The nanobody covered a patch of a GRAM domain-containing protein from Bacteroidota made up of a stretch of β-sheet and the loops beside it.

Target sequence: MLTPDEHIEIEDTTNLWRGIEAVGGKLYLTNKKLVFKPHKLNIQKGQINIHYNNITEIRKRKTAKVIDNGIQIKTHDGNEFNFVINEREKWIEKLNNKIK

Starting nanobody sequence: QVQLQESGGGLVQAGGSLRLSCAGSGRFSIIDFLAWFRQAPGKEREFVSSIFTDNGFTVYRDSVKGRFTIARDNAANAVYLQMNSLKPEDTAVYYCAAFSGADDYWYWGQGTQVTVSS

Predicted starting complex, target first:
């Protein structure tokens, strides 16, 4: 859920690697956080919120070791989020601007 | 655990169109995405396009964007590549492929020849 001062700046279709399974959904970049919403309605615990001040690293990642369309995000708590997304340079640029 | 068979290749004039098909069999529940690759003589195999099984997310090599369309039958283990505005540089053997994160493994078809003449 968005707060009153929160708005979506960009969004796109994505897949998130949940362990060994790619889960389809939408990725939202807001003024406060990165939000992943899985597309299947019965996956309520699948939504992920990544506040920008928790991000320690943003890296490019190869999907299946071949395709240059992945982004890896690491957080202070040791979690790692591997997204597959088109126009990843745009996403990386926007994220870097949000974290400093 | 997964078998893939391509069809639909052939000879076509530049500017023309072809539709490639890939029929799959076996344990497709473990497949995260399907893809097309191609290999021209004397060159390395290169990625062309992919489609994710969960939400239909598509990816295209830059040189084919706007000309090629990948599609999947919702109920079938089948993937298609509609190739429009073909150029001689698209000449290659086209391979259907499937990737399983669970197996950490690529499954490949045998390939189908596409030849684009001027």
């Amino acid at each position: 859920m968005l707060t009153p001062d929160e708005h979506i700046e960009i969004e796109d279709t994505t897949n998130l690697w949940r362990g060994i399974e790619a889960v389809g959904g939408k990725l939202y970049l807001t003024n406060k956080k990165l939000v992943f919403k899985p597309h299947k309605l019965n996956i309520q615990k699948g939504q992920i919120n990544i506040h920008y001040n928790n991000i320690t690293e943003i890296r490019k990642r190869k999907t299946a070791k071949v395709i240059d369309n992945g982004i890896q995000i690491k957080t202070h708590d040791g979690n790692e989020f591997n997204f597959v997304i088109n126009e990843r340079e745009k996403w990386i640029e926007k994220l870097n601007n949000k974290i400093k | 655990q997964v078998q893939l068979q391509e069809s639909g290749g052939g000879l076509v004039q530049a500017g023309g169109s072809l539709r490639l098909s890939c029929a799959g069999s076996g344990r497709f529940s473990i497949i995260d995405f399907l893809a097309w690759f191609r290999q021209a003589p004397g060159k390395e195999r290169e990625f062309v396009s992919s489609i994710f099984t969960d939400n239909g997310f598509t990816v295209y090599r830059d040189s084919v964007k706007g000309r090629f369309t990948i599609a999947r039958d919702n109920a079938a283990n089948a993937v298609y590549l509609q190739m429009n505005s073909l150029k001689p540089e698209d000449t290659a053997v086209y391979y259907c492929a499937a990737f399983s994160g669970a197996d950490d493994y690529w499954y490949w078809g045998q390939g189908t020849q596409v030849t684009v003449s001027s």

Residues are numbered sequentially along each chain, without an antibody numbering scheme. All structures and binding outcomes here came from computation, and none was measured.

The target's strands contributed T13, T14, N15, W17, A22, G24 and V84, and its loops H39, N86 and the segment from T63 to I67. The binder's CDR2 lay across the strands, while CDR1 and CDR3 met target W17 and, along with framework F37 and F47, the T63–I67 loop. Each trial was compared with the parent sequence, meaning the best design up to that point.

## Trial 1: CDR2 and CDR3

My read on D54S/G101A was a probable loss in predicted affinity. Binder D54 had hydrogen-bonded to target H39 and the G24 backbone and formed a salt bridge with K40. The shorter, neutral serine exchanged these for a hydrogen bond to target N15. Binder A101 settled against target W17 and I20, but binder D32 lost target A22 and binder F99 lost target W17. Either substitution could have been responsible, and neither was kept.

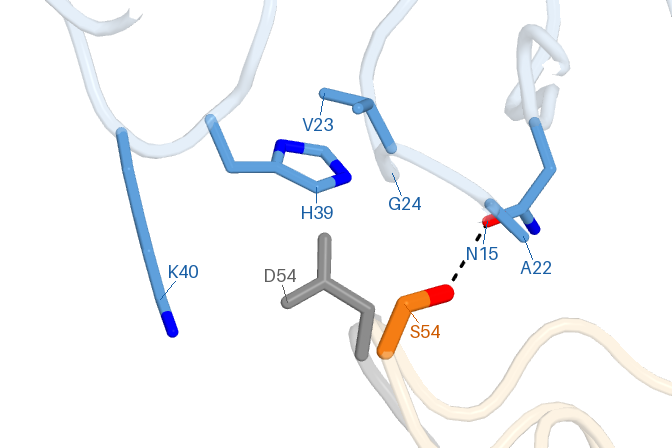
D54S near target N15, G24, H39 and K40, with the old side chain gray, the new one orange and target residues blue. In every panel, a dashed line is a polar contact in that particular model; the discussion ignores those that don't recur across predictions.

## Trial 2: CDR1 and CDR2

Predicted binding by the D32N/D54S variant surpassed that of the parent sequence. Binder N32 stayed against target W17, and its hydrogen bond moved from the target's A22 backbone to that of I20. An amide can donate to a backbone carbonyl and is cheaper to bury than a carboxylate, which may have helped. Binder S54 again bonded to target N15, and binder N55 gained a bond to target H39. Both substitutions were carried forward, their separate effects unresolved.

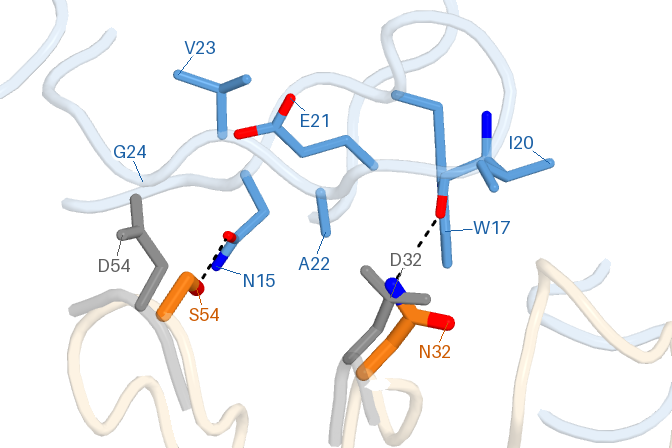
D32N and D54S beside target N15, W17, I20, A22 and G24.

## Trial 3: Across CDR2

The model suggested that F52N/S54N/F57W severely hindered recognition of the target. Binder F52 had covered target N15, A22 and V84, whereas asparagine offered only a hydrogen bond to N15. Binder N54 lost serine's bond to that residue, and the bulkier W57 kept target T13, I85 and N86 but left T14 and V84. Uncovering nonpolar target surface was a plausible cost. The parent sequence stayed.

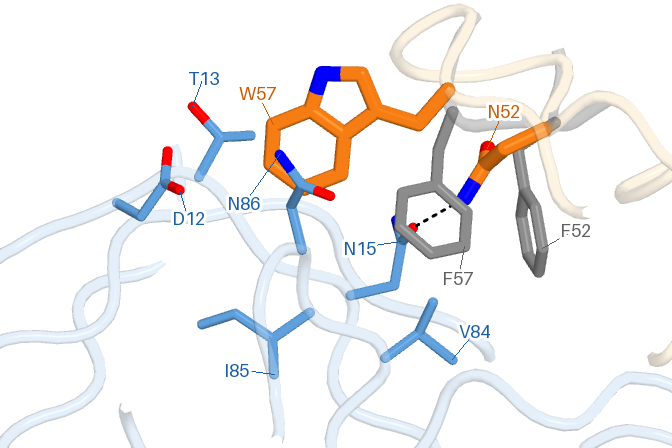
F57W and F52N near target T13, N15, V84 and N86, with the old binder laid onto the new pose.

## Trial 4: Positions 32 and 57

For N32F/F57H, my read was a probable large loss in modelled affinity, and the pair was dropped. No reliable placement emerged, so the new contacts were unknown. Phenylalanine could not supply binder N32's side-chain hydrogen bond to the target I20 backbone, and histidine put a more polar ring where binder F57 had covered target T13, T14 and V84.

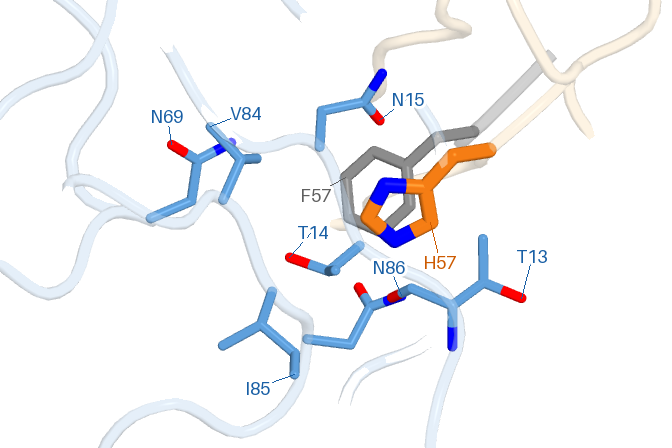
F57H beside target T13, T14, V84, I85 and N86.

## Trial 5: Adjacent CDR2 residues

Computed binding by F57I/T58D trailed far behind that of the parent sequence, which was retained. The binding geometry was again uncertain. Isoleucine is hydrophobic, but its β-branch may have fitted poorly against the target strands. Binder T58 had bonded to target N86 through its backbone, which aspartate could in principle also do, so the old contacts did not identify the cause.

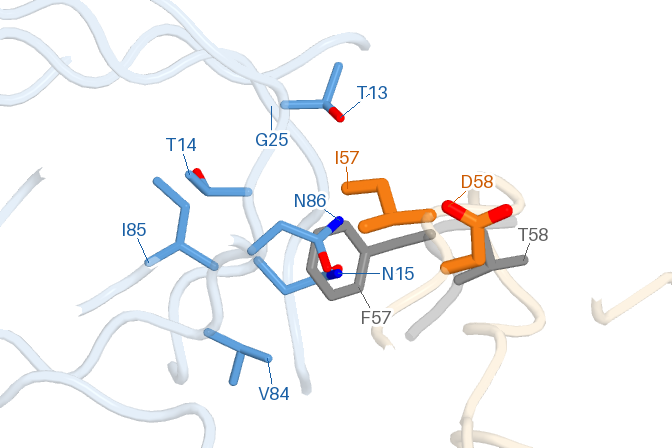
F57I and T58D near target T13, T14, V84 and N86.

## Trial 6: Positions 33 and 55

According to the model, F33Y/N55Y greatly hindered recognition. The complex could not be placed with confidence, and the variant was set aside. Binder N55 had hydrogen-bonded to target N15, H39 and the T14 backbone, an arrangement a long aromatic side chain was unlikely to reproduce. Binder Y33 also added a hydroxyl where phenylalanine had rested against target T63, A64 and I67.

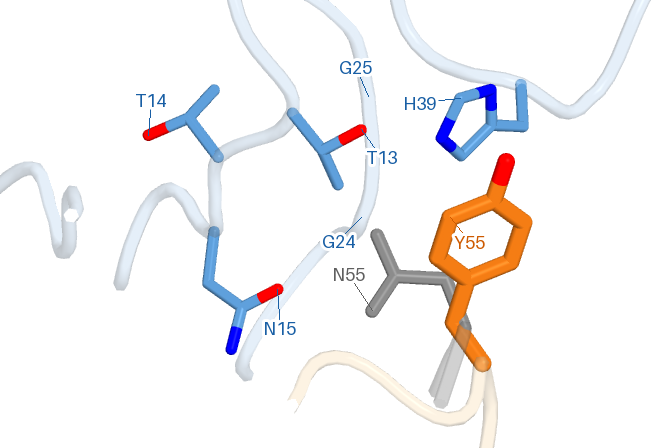
N55Y beside target T14, N15, G24 and H39.

## Trial 7: Positions 58 and 99

I read T58Q/F99L as a probable steep fall in predicted affinity, and the parent sequence stood. There was no trustworthy structure to inspect. Binder F99 had lain against target W17 and A64, which the smaller leucine may have covered less well. Glutamine at binder position 58 might instead have disturbed the backbone that met target N86.

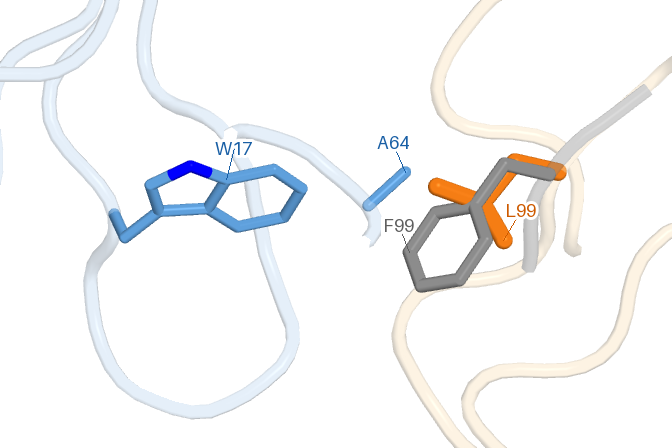
F99L beside target W17 and A64.

## Trial 8: Positions 54, 57 and 102

Modelled binding by S54L/F57T/A102V fell far short of the parent sequence, so none of these was kept. The model found no dependable way to dock the variant. Binder L54 lacked the hydroxyl that had bonded to target N15, T57 offered much less hydrophobic surface to target V84, and V102 added bulk where alanine had grazed target I20. Any of these could have contributed.

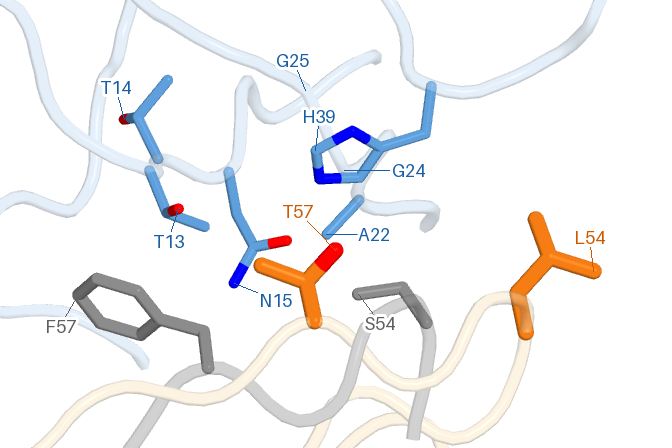
F57T and S54L near target T13, T14, N15 and G24.

## Trial 9: CDR1 and CDR3

The model indicated that F33L/G101A enhanced recognition, and both substitutions entered the parent sequence. Binder L33 only brushed target T63, A64 and I67, but binder F52 now reached T63, and the backbone of binder D104 bonded to target K65. The methyl of binder A101 lay against target W17 and I20, a reasonable match for that nonpolar surface. G101A had also been part of the loss in trial 1, so its value may have depended on the accompanying substitutions.

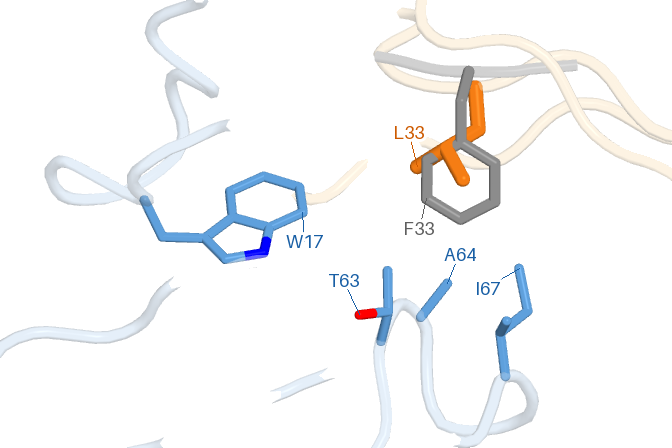
F33L beside target W17, T63, A64 and I67.

## Trial 10: Positions 57 and 104

My assessment of F57P/D104T was a probable loss in computed affinity, and the pair was discarded. Binder P57 retained target T13, T14 and V84, yet nearby binder N55 lost its bonds to target T14 and N15, perhaps because proline reshaped CDR2. Binder T104 preserved the backbone bond to target K65 but, being neutral, gave up the salt bridge.

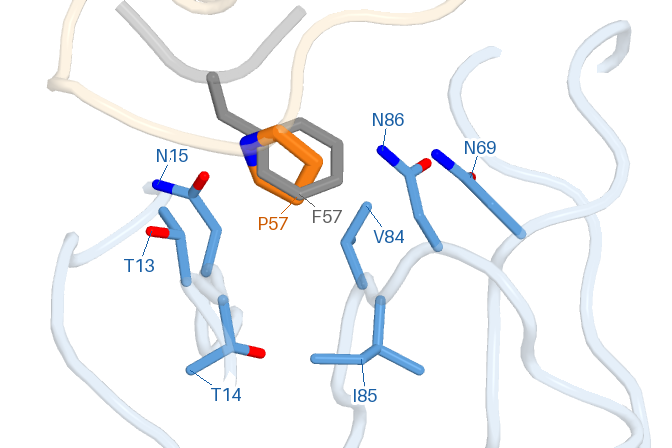
F57P near target T13, T14, N15 and V84.

## Trial 11: Positions 34, 57 and 59

Predicted binding by L34M/F57L/V59D exceeded that of the parent sequence, and all three were carried forward. Binder L57 held target T13, T14 and V84 while releasing I85 and N86, so an aromatic ring was evidently not required. Binder V59 had only skimmed the target, whereas D59 hydrogen-bonded to target N69, whose amide suits a carboxylate. Binder W106 also gained target I67. Binder position 34 made no lasting target contact before or after. The new polar bond was a plausible contributor, though it was not tested alone.

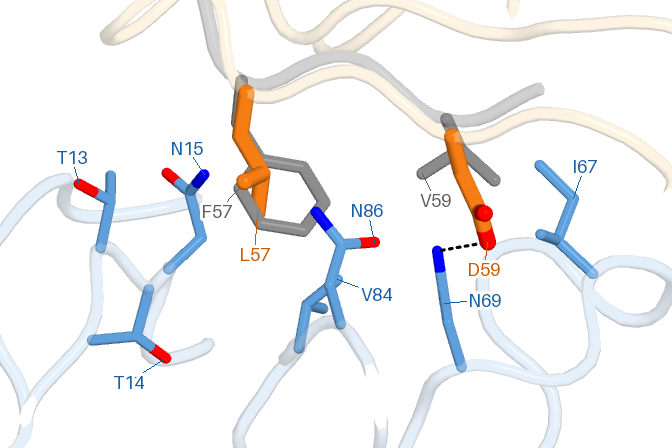
F57L and V59D near target T13, T14, N69 and V84.

## Trial 12: Positions 32 and 101

In the model, N32Q/A101S did not appreciably affect recognition. The longer binder Q32 lost the bond to the target I20 backbone but touched A22 as well as W17. Binder S101 met target W17 and I20 just as alanine had. Both sites appeared to tolerate these conservative substitutions, at least together, and the parent sequence was unchanged.

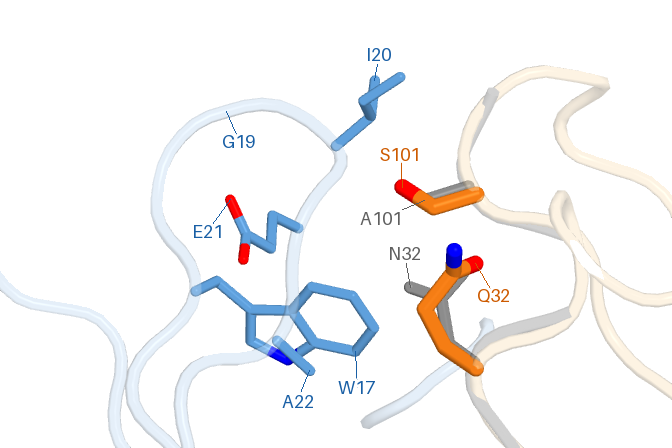
N32Q and A101S beside target W17, I20 and A22.

## Trial 13: Within CDR3

My read on F99W/D104E was probably no real difference in predicted affinity, so neither was adopted. Binder W99 extended from target A64 to K65, while binder E104 lost both the salt bridge and the backbone bond to K65. The larger ring may have compensated, or those polar contacts may have been worth little.

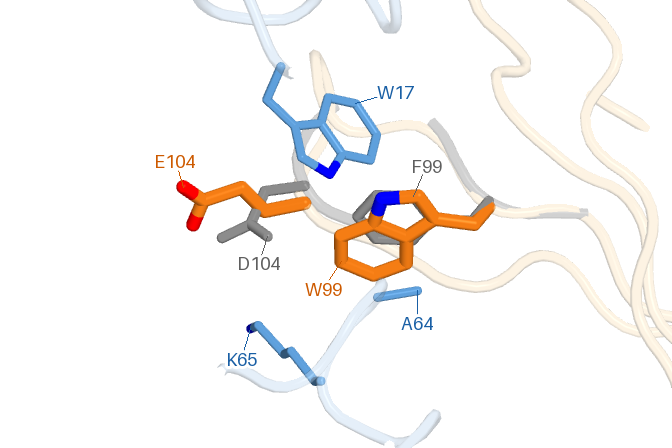
F99W and D104E beside target W17, A64 and K65.

## Trial 14: Positions 33, 54 and 57

Computed binding by L33T/S54A/L57F trailed that of the parent sequence, which was kept. Binder T33 lost leucine's light contact with the target T63–I67 loop, and binder A54 could not bond to target N15. Binder F57 regained target I85 and N86 but not T14. Since phenylalanine had served in earlier parents, I suspected the smaller side chains, without being able to separate the effects.

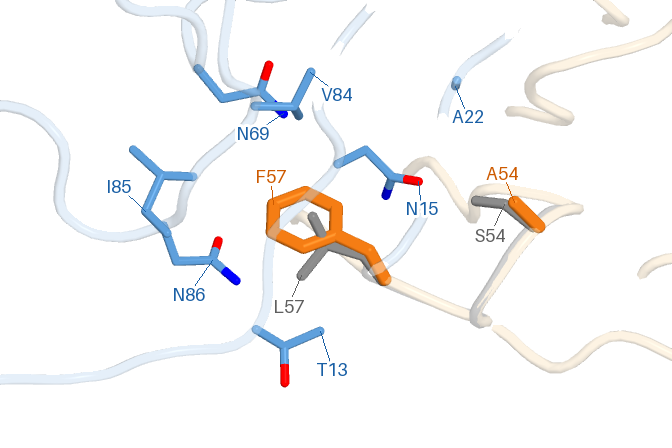
L57F and S54A near target T13, N15, V84 and N86.

## Trial 15: Positions 52 and 55

The model suggested that F52R/N55D strongly hindered recognition, and the variant was dropped. The binder shifted on the target. Its F52 had spanned target N15, W17, A22, T63 and V84, whereas R52 stayed by A22 and bonded to the I20 and A22 backbones. Binder D55 made no stable contact, perhaps because a carboxylate cannot donate hydrogen bonds as asparagine does. Binder N32 and S54 also lost their bonds to the target.

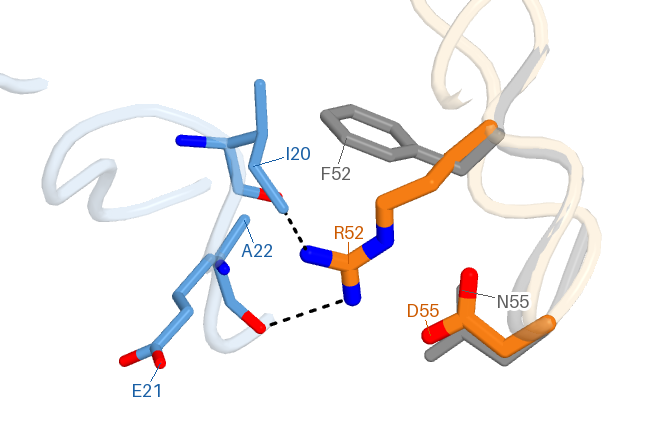
F52R and N55D with target I20, E21 and A22, the old binder laid onto the new pose.

## Trial 16: Positions 55 and 57

I judged N55F/L57A a probable loss in modelled affinity, and the parent sequence remained. Binder F55 lay against target T13, G24, G25 and H39 but could not make asparagine's side-chain hydrogen bonds. Binder A57 no longer covered target T13, T14 and V84, and binder S54 lost its bond to target N15. New bonds from the binder backbone to N15 apparently did not compensate.

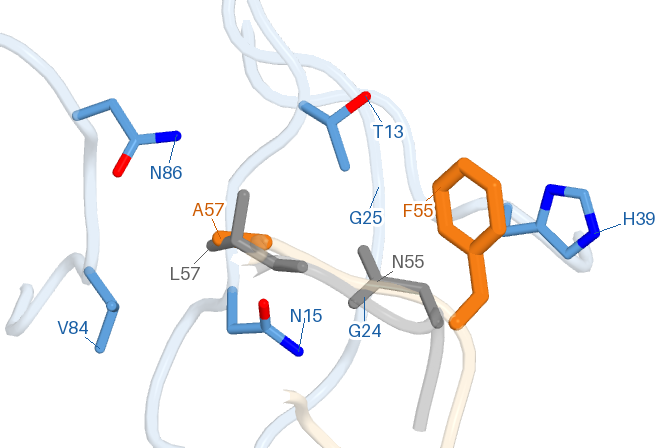
N55F and L57A near target T13, G24, H39 and V84.

## The best design

The best design came from trial 11 and carried D32N/F33L/L34M/D54S/F57L/V59D/G101A. Its predicted binding was far better than that of the starting nanobody, and its interface was modelled with confidence.

Final sequence: QVQLQESGGGLVQAGGSLRLSCAGSGRFSIINLMAWFRQAPGKEREFVSSIFTSNGLTDYRDSVKGRFTIARDNAANAVYLQMNSLKPEDTAVYYCAAFSAADDYWYWGQGTQVTVSS

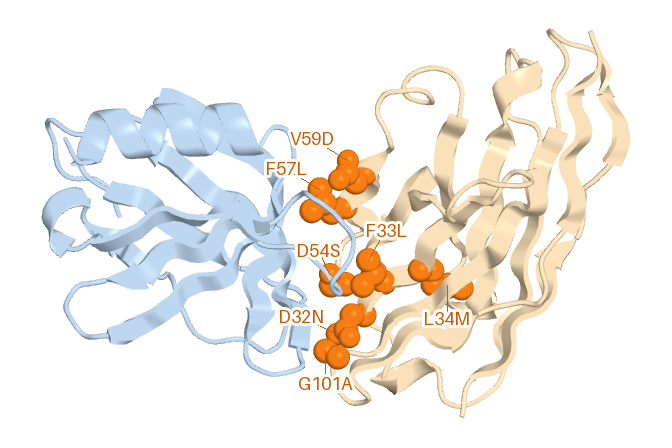
The whole final complex, with the target pale blue, the binder pale orange and side chains that differ from the start as orange spheres.

## What the predictions favored

Because substitutions always came in groups, these preferences are inferences. CDR2 carried much of the interface. The predictions favored binder F52 over target A22 and V84, and leucine or phenylalanine at binder position 57 against target T13, T14 and V84. Around these sat compact polar groups: binder S54 for target N15, binder N55 for target T14, N15 and H39, and binder D59 for target N69. The backbone of binder T58 met target N86.

Beside target W17 and I20, the predictions favored an amide at binder position 32 and a small residue at 101. The target T63–I67 loop took hydrophobic side chains from binder F37, F47 and W106, none of which was varied, and an aromatic ring at 99. Leucine sufficed at binder position 33, and the salt bridge from binder D104 to target K65 appeared dispensable, at least alongside W99.

The substitutions to avoid, each seen only in variants predicted to bind less well, were polar or charged replacements for binder F52, aromatic or acidic replacements for N55, loss of the S54 hydroxyl, and small, β-branched, polar or very bulky residues at 57.